# Designing a minibinder against archaeal Endonuclease III

The target is Endonuclease III from Archaea, or possibly one domain of it.

Target sequence: MADPGSYVLVVDCDGPVTIEVGALGKITFDGSYAYVGSAFGPGGLSRVDRHRELASGDRTTQHWHIDYLLGDESVQLVTVETYPDRDIECALATALREAGCEPVAAFGASDCDCGSHLWGLETLSLPVTVKTV

Starting binder: NPSSSSSARSRRREGRPQFRFGGALILADDLLELLIMAEDGKTPEAKEKVFAFARRWLRSQGVSASQADLAVRVLRAVDSGEYKNIDAAYAALQ

Predicted complex (target, then binder):
């Protein structure tokens, strides 16, 4: 299928907006966020295409935590950064933390060593240190 | 932190939800991705191509032939609506 890799989504929430995120329950979002994802499964980076379809409204079926966020009408997918063939999910999360971004607890995976897959941003742009990981 | 001598599959699996198929562990997210691919199939023929791919992929992950067939049965049963999710189908079809 498609090549593997890591990726970061920048989303903007026209909030505050409260979204039911699957089993996590209701979470209130306001402003910009970075979602860190890994695409080393059977579909590879084609998963990013699915993210774009959810954000555009072309797809409505929701499975992952990020799907509930992307599917909400108050949320826009602003940019996607991909890192082909690099398994750097935790390095990206570390770069976000070191840049001063705040994690959204438990978002993405319950037992992930890197803490969280979703991070609050001060602007719509990723910190340069994240882009250049 | 897993040792650097761990395989990429082993490091990916630490602390993440998994399903056991015989001697192999498969990430719940990877099975879910396979199911999503099947759901995207617009014709029975397209779905069958996904199930064939799923079987090959599971085999490549070290799942035995009989256990790969079981995993595909789980995916089929959820895709058809017989079970509401992978957890339910897995529990029922073991």
């Amino acid at each position: 299928m498609a090549d593997p890799g890591s990726y970061v989504l920048v989303v903007d929430c026209d909030g505050p907006v409260t979204i039911e995120v699957g089993a996590l329950g209701k979470i209130t979002f306001d402003g910009s966020y970075a979602y860190v994802g890994s695409a080393f499964g059977p579909g590879g980076l084609s998963r990013v295409d699915r993210h774009r379809e959810l954000a555009s409204g072309d797809r409505t079926t929701q499975h992952w935590h990020i799907d509930y966020l992307l599917g909400d009408e108050s949320v826009q997918l602003v940019t996607v950064e991909t890192y082909p063939d690099r398994d750097i999910e935790c390095a990206l999360a570390t770069a976000l933390r070191e840049a001063g971004c705040e994690p959204v607890a438990a978002f993405g995976a319950s037992d992930c060593d890197c803490g969280s897959h979703l991070w609050g941003l001060e602007t719509l742009s990723l910190p340069v240190t994240v882009k250049t990981v | 932190n897993p040792s650097s001598s761990s395989s990429a599959r082993s490091r990916r699996r630490e602390g993440r939800p998994q399903f056991r198929f015989g001697g192999a562990l498969i990430l719940a997210d990877d099975l879910l991705e396979l199911l999503i691919m099947a759901e995207d199939g617009k014709t029975p023929e397209a779905k069958e191509k996904v199930f064939a791919f799923a079987r090959r992929w599971l085999r490549s992950q070290g799942v035995s032939a009989s256990q790969a067939d079981l995993a595909v049965r789980v995916l089929r049963a959820v895709d058809s609506g017989e079970y509401k999710n992978i957890d339910a189908a897995y529990a029922a079809l073991q």

Every structure and binding outcome here is a computed prediction, and none has been measured.

## Helix 1 and the polar residues of helix 2

Is it true that the R12E mutant binds more poorly than the reference, the best design so far and for now the starting binder?

No, predicted binding is comparable, and the reference stays. Arg12, in the binder's first helix, lies against the target's Phe40. Glutamate instead touches the target's Cys90 and comes near its Asp87, a like charge. Neither arrangement seems to matter much.

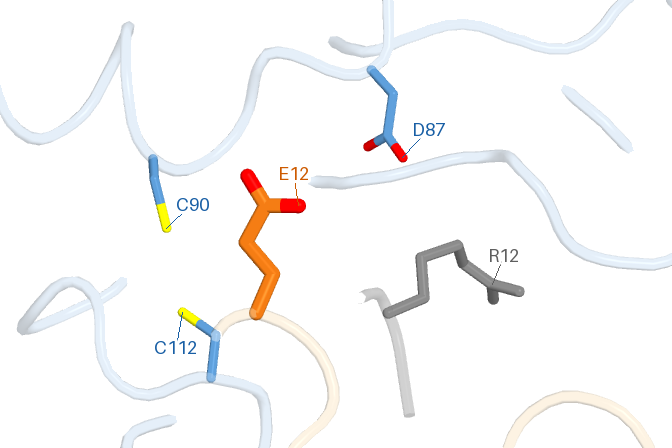
R12E near the target's Asp87, Cys90 and Cys112, with the old binder laid onto the new pose, the old side chain gray, the new one orange and target residues blue. Throughout, dashed lines are the polar contacts of just the one model drawn; the description keeps to bonds found in a majority of the models.

Is E39Q a gain, a loss or neutral for binding?

A predicted gain, and this mutant becomes the reference. Glu39 in helix 2 hydrogen-bonds to the target's His63, whereas glutamine has no lasting contact. Elsewhere, the binder's Arg16 settles against the target's Asp111, and its Ile36 leaves the target's Arg50. Removing a charge beside the interface may help, but the contacts give no clear explanation.

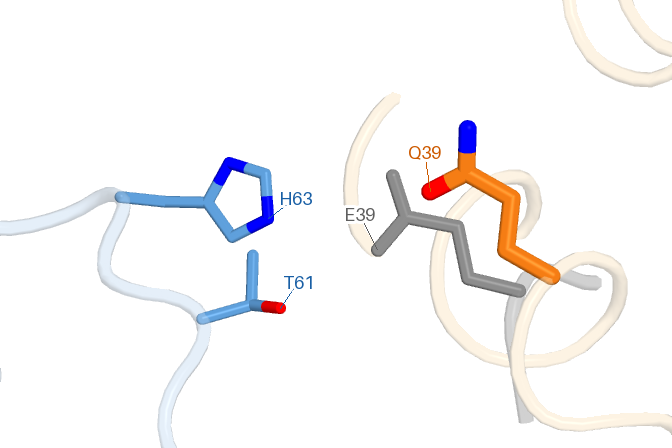
E39Q with the target's Thr61 and His63.

What happens when the binder carries R13W, R16K and F53W?

Predicted binding stays level, so the edits are dropped. Position 13 is clear of the target either way, and lysine in the loop gives up Arg16's contact and backbone hydrogen bond with the target's Asp111. In helix 3, tryptophan keeps Phe53's hold on the target's Met1 and Pro42 and adds a hydrogen bond to the Pro42 backbone. A larger aromatic ring appears to fit.

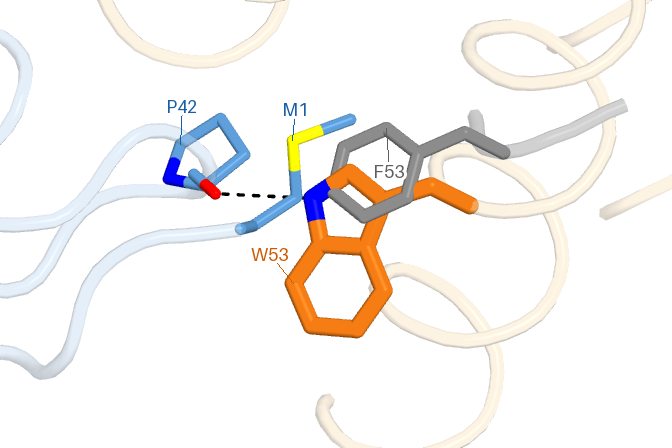
F53W with the target's Met1 and Pro42.

Do E14Q, E33P and D40N give the target a stronger partner?

No, a far weaker one is predicted, with no reliable placement on the target. In the reference, the binder's Glu14 only grazes the target's Asp113. Glu33, however, touches the target's Pro42, hydrogen-bonds to its Gly43 backbone and forms a salt bridge with its Arg47, while Asp40 pairs with its Arg59. Losing these charges could be costly, and proline may also distort helix 2.

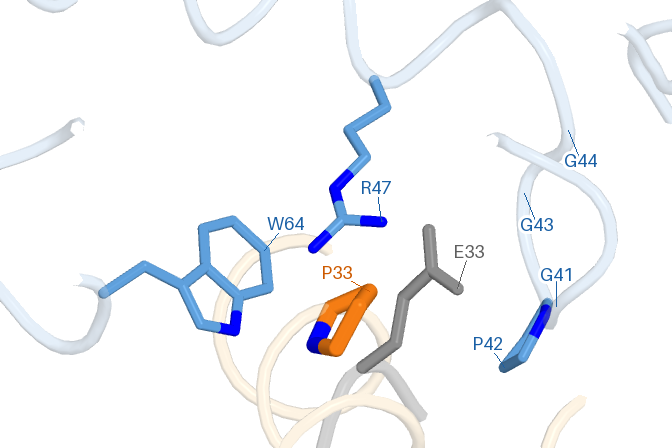
E33P with the target's Gly41 to Gly44, Arg47 and Trp64.

Does the mutant with R9V, D29R and L34Y bind less or more avidly?

Much less avidly in the prediction, which finds no convincing bound arrangement. In the reference, the binder's Arg9 touches the target's Phe40, Asp29 hydrogen-bonds to its Trp64, and Leu34 rests on its Pro42. Arginine cannot accept the hydrogen bond as aspartate does, and tyrosine may crowd the proline, but the effects cannot be separated.

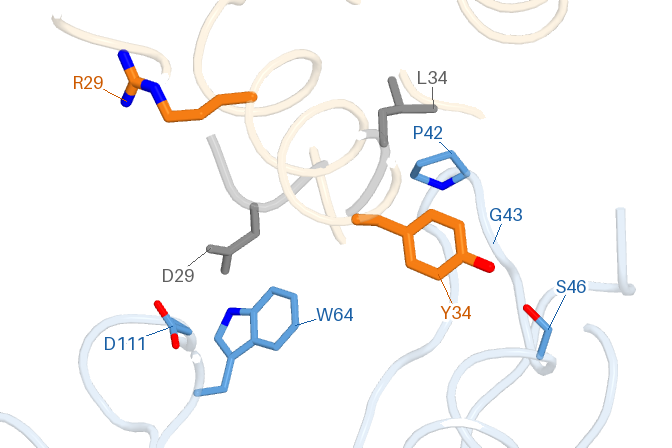
L34Y and D29R, laid onto the earlier design's pose, with the target's Pro42, Gly43, Ser46, Trp64 and Asp111.

## Helix 3 and the binder's periphery

Is it fair to expect poorer binding from R16L, F53L and W57S?

Yes, predicted binding is far poorer. Leu16 reaches the target's Ser110 and Asp111 but lacks arginine's hydrogen bond. In helix 3, Phe53 covers the target's Met1 and Pro42, and Trp57 its Gly41 and Pro42, while their replacements merely brush Pro42. Aromatic faces stack well against proline rings, so losing both is a plausible cause.

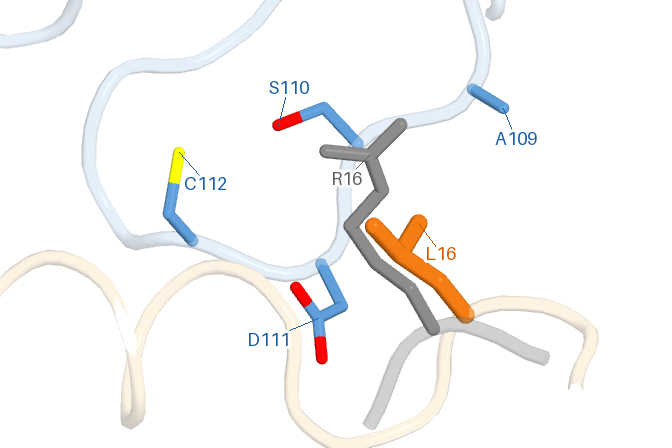
R16L with the target's Ala109, Ser110, Asp111 and Cys112.

Do R13A, A24S and D79V count as a gain, a loss or neither?

A predicted gain, and all three join E39Q in the new reference. These positions, in helix 1, strand 2 and helix 4, make no persistent contact with the target before or after. The binder's Arg12 trades a salt bridge with the target's Asp87 for contact with its Phe40. The benefit may be indirect, and no single edit can be credited.

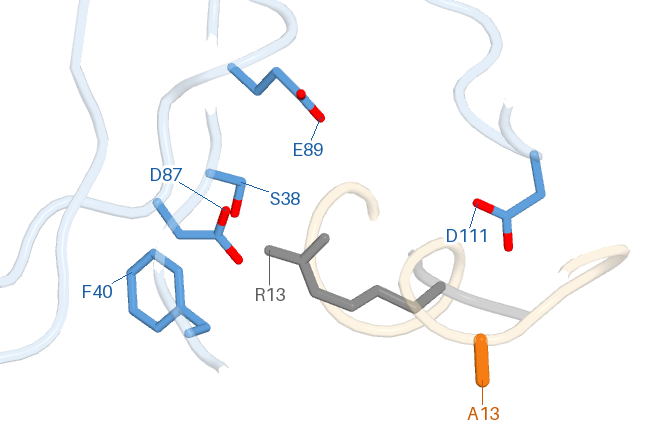
R13A with the target's Ser38, Phe40, Asp87, Glu89 and Asp111.

## Around the target's Pro42 and Trp64

How does binding respond to M37N?

It is predicted to deteriorate sharply. Met37 in helix 2 lies on the target's Pro42, whereas the shorter, polar asparagine only skims its Arg50. The binder shifts, and its Asp29 and Leu32 lose the target's Trp64. This lone edit suggests that methionine's nonpolar reach helps seat the whole helix.

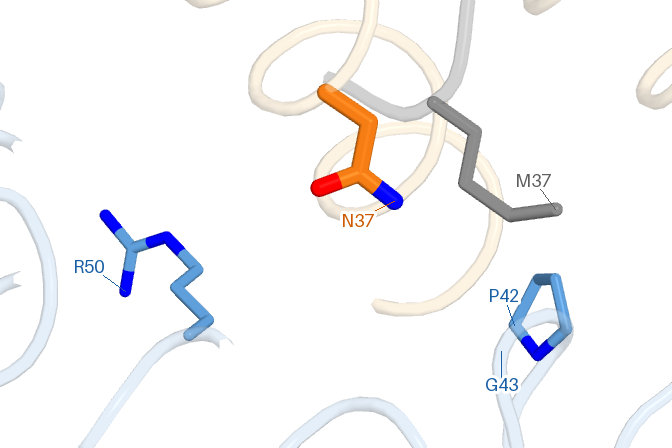
M37N with the target's Pro42, Gly43 and Arg50.

Does L34I make the binder a stronger partner?

No, it is modelled as a weaker one. Both side chains touch the target's Pro42, while the binder's Arg12 swings from the target's Phe40 back to its Asp87. The contacts hardly explain the loss. Isoleucine branches closer to the backbone and may suit this helical site less well.

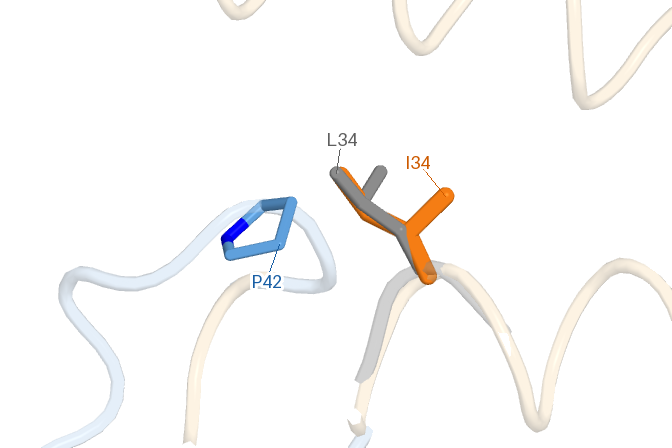
L34I with the target's Pro42.

With R11M, M37K and F53L, is binding less or more avid?

Far less avid by prediction, and no dependable complex emerges. The binder's Arg11 only grazes the target's Cys90 in the reference, but Met37 and Phe53 both cover its Pro42. Putting a charge on that nonpolar patch while removing an aromatic ring probably undermines it.

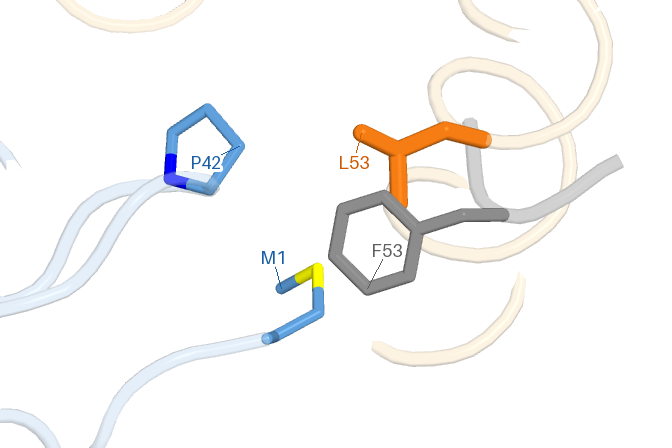
F53L with the target's Met1 and Pro42.

Would a colleague be right that R9S, I36M and W57V weaken binding?

Yes, the predicted loss is large. Ser9 gives up arginine's faint contacts with the target's Phe40 and Asp87. Ile36 in helix 2 sits against the target's His63 and Trp64, and methionine keeps Trp64 but exchanges His63 for Arg50. Val57 scarcely reaches the target's Pro42, making the missing tryptophan a suspect again.

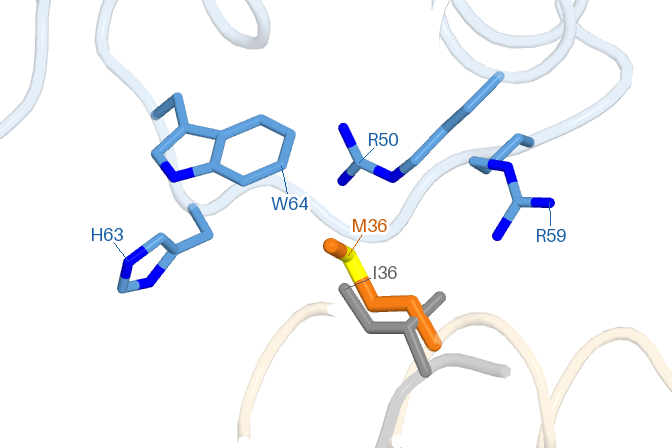
I36M with the target's Arg50, Arg59, His63 and Trp64.

Gain, loss or neutral: where do I36D, M37I and W57I fall?

They are a large predicted loss. Asp36 keeps isoleucine's neighbours and adds salt bridges to the target's Arg50 and Arg59. Yet Ile37 loses methionine's contact with the target's Pro42, and Ile57 retains only a trace of tryptophan's. The new charge pairs apparently cannot make up for the lost nonpolar cover.

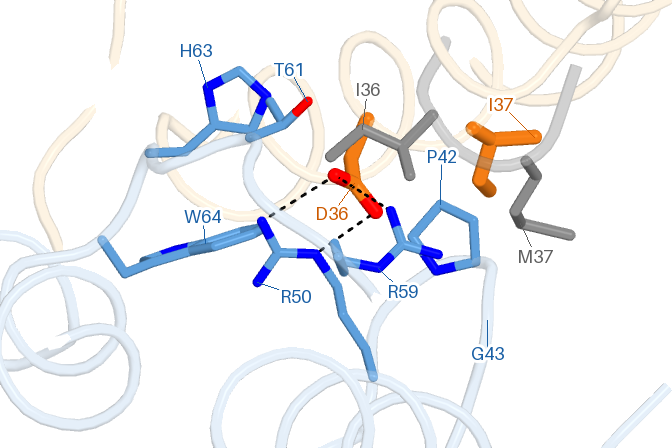
I36D and M37I with the target's Pro42, Gly43, Arg50, Arg59, Thr61, His63 and Trp64.

## The loop after helix 1 and the middle of helix 2

What does E14R do to binding?

Predicted binding holds level, and the edit is not kept. Glu14 in the binder's loop brushes the target's Asp111, while arginine forms a salt bridge with its Asp113. The charges are better matched, but a pairing between loops may be too exposed to water to add much.

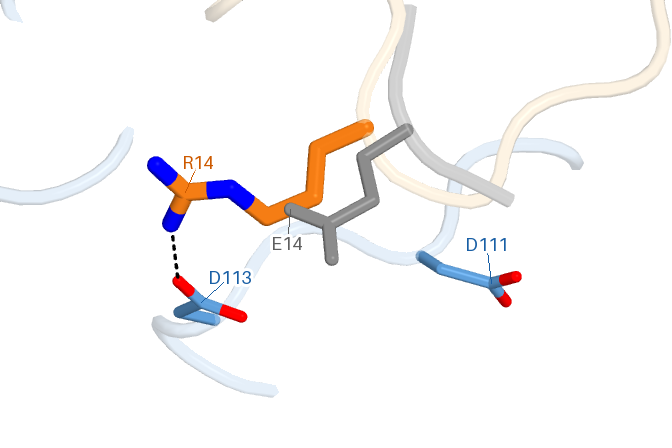
E14R with the target's Asp111 and Asp113.

Does the target find a stronger partner in the mutant with E33D, W57L and V79M?

No, the prediction is for a much weaker one. Asp33 preserves glutamate's contacts with the target's Pro42, Gly43 and Arg47, and position 79 stays away from the interface. Leu57 touches the target's Pro42 but not its Gly41, and the binder's Phe53 loses Pro42. This points toward the Trp57 replacement, without isolating it.

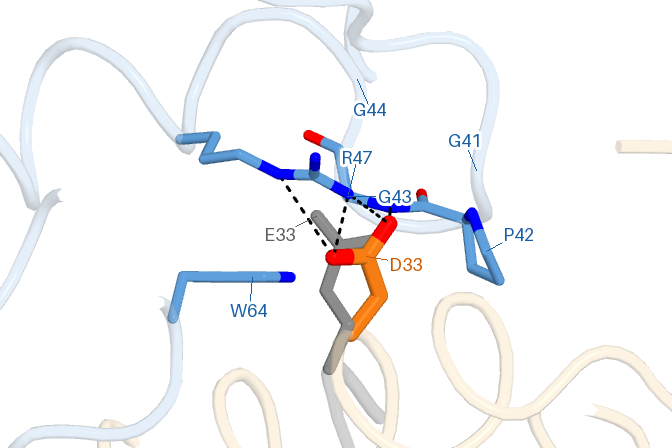
E33D with the target's Gly41 to Gly44, Arg47 and Trp64.

Does the L32A mutant hold the target less or more tightly?

Less tightly, according to the model. Leu32 in helix 2 nestles against the target's His63 and Trp64, and alanine reaches neither. With nothing else edited, the likely cost is the lost packing against those rings.

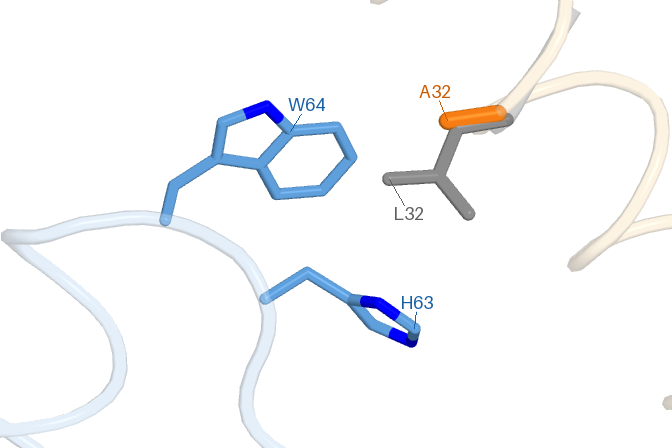
L32A with the target's His63 and Trp64.

Is it true that E33A, I36L and F53K make a poorer binder?

Yes, a far poorer one is predicted, without a trustworthy bound position. Alanine cannot make Glu33's bonds to the target's Gly43 and Arg47. Leucine reshapes the side chain facing the target's His63 and Trp64, and lysine puts a charge where Phe53 meets its Pro42. Any of these could contribute.

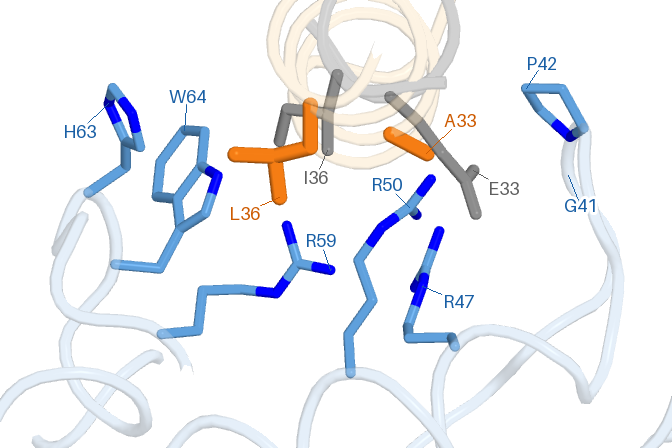
E33A and I36L with the target's Gly41, Pro42, Arg47, Arg50, Arg59, His63 and Trp64.

Are E14P, R16K and I36V together a gain, a loss or neutral?

A predicted loss. In the loop, Pro14 makes no regular contact, and Lys16 grazes the target's Ser110 where arginine lay on its Asp111. Val36 keeps the target's His63 but loses its Trp64. The binder shifts, with Asp29 no longer resting on Trp64 and Arg12 leaving the target's Phe40. The shorter side chain at 36 may be responsible, though the loop edits could share the blame.

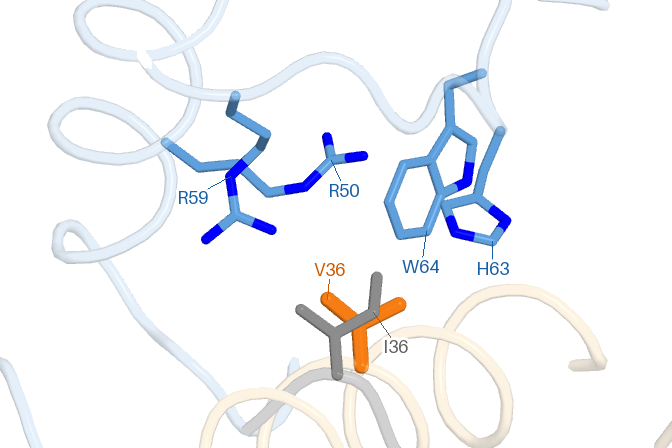
I36V with the target's Arg50, Arg59, His63 and Trp64.

What becomes of binding with R11Y?

It is expected to stay level, and the reference stands. Arg11 in helix 1 only skims the target's Cys90, and tyrosine finds no stable partner, so there seems little to lose.

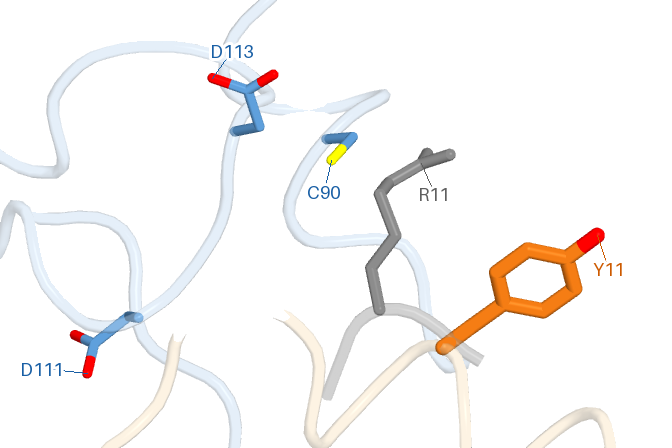
R11Y with the target's Cys90, Asp111 and Asp113.

## The whole interface

The best design carries R13A, A24S, E39Q and D79V. It has a confidently modelled interface and is predicted to bind far better than the start, although none of its edited side chains steadily touches the target.

Final binder: NPSSSSSARSRRAEGRPQFRFGGSLILADDLLELLIMAQDGKTPEAKEKVFAFARRWLRSQGVSASQADLAVRVLRAVVSGEYKNIDAAYAALQ

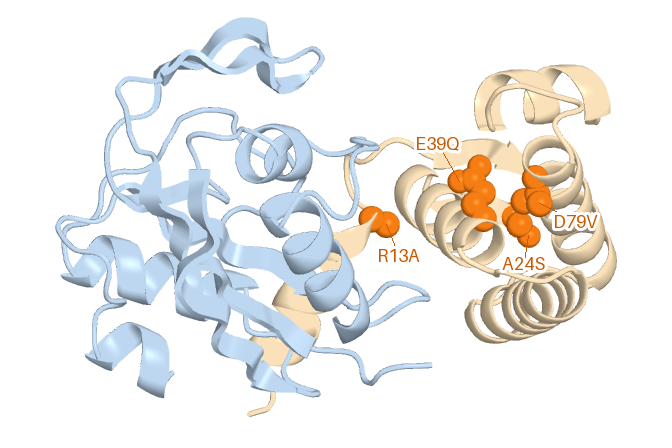
The final complex, with the target pale blue, the binder pale orange and side chains that differ from the start as orange spheres.

The predictions favor a binder that surrounds the target's Pro42 with nonpolar side chains: Leu34, Met37 and aromatic rings at 53 and 57. They also favor Leu32 and Ile36 against the target's His63 and Trp64. Single edits support the choices at 32, 34 and 37, while the case for 36, 53 and 57 rests on combined edits.

Around this core, the favored design keeps the binder's Asp29, Glu33 and Asp40 paired with the target's Trp64, Arg47 and Arg59, respectively, and has neutral glutamine at 39. Binder positions 11, 12 and 14 tolerate the single edits tried. The predictions argue against shrinking the core side chains, placing polar groups on the Pro42 patch, or giving up nonpolar packing for extra salt bridges.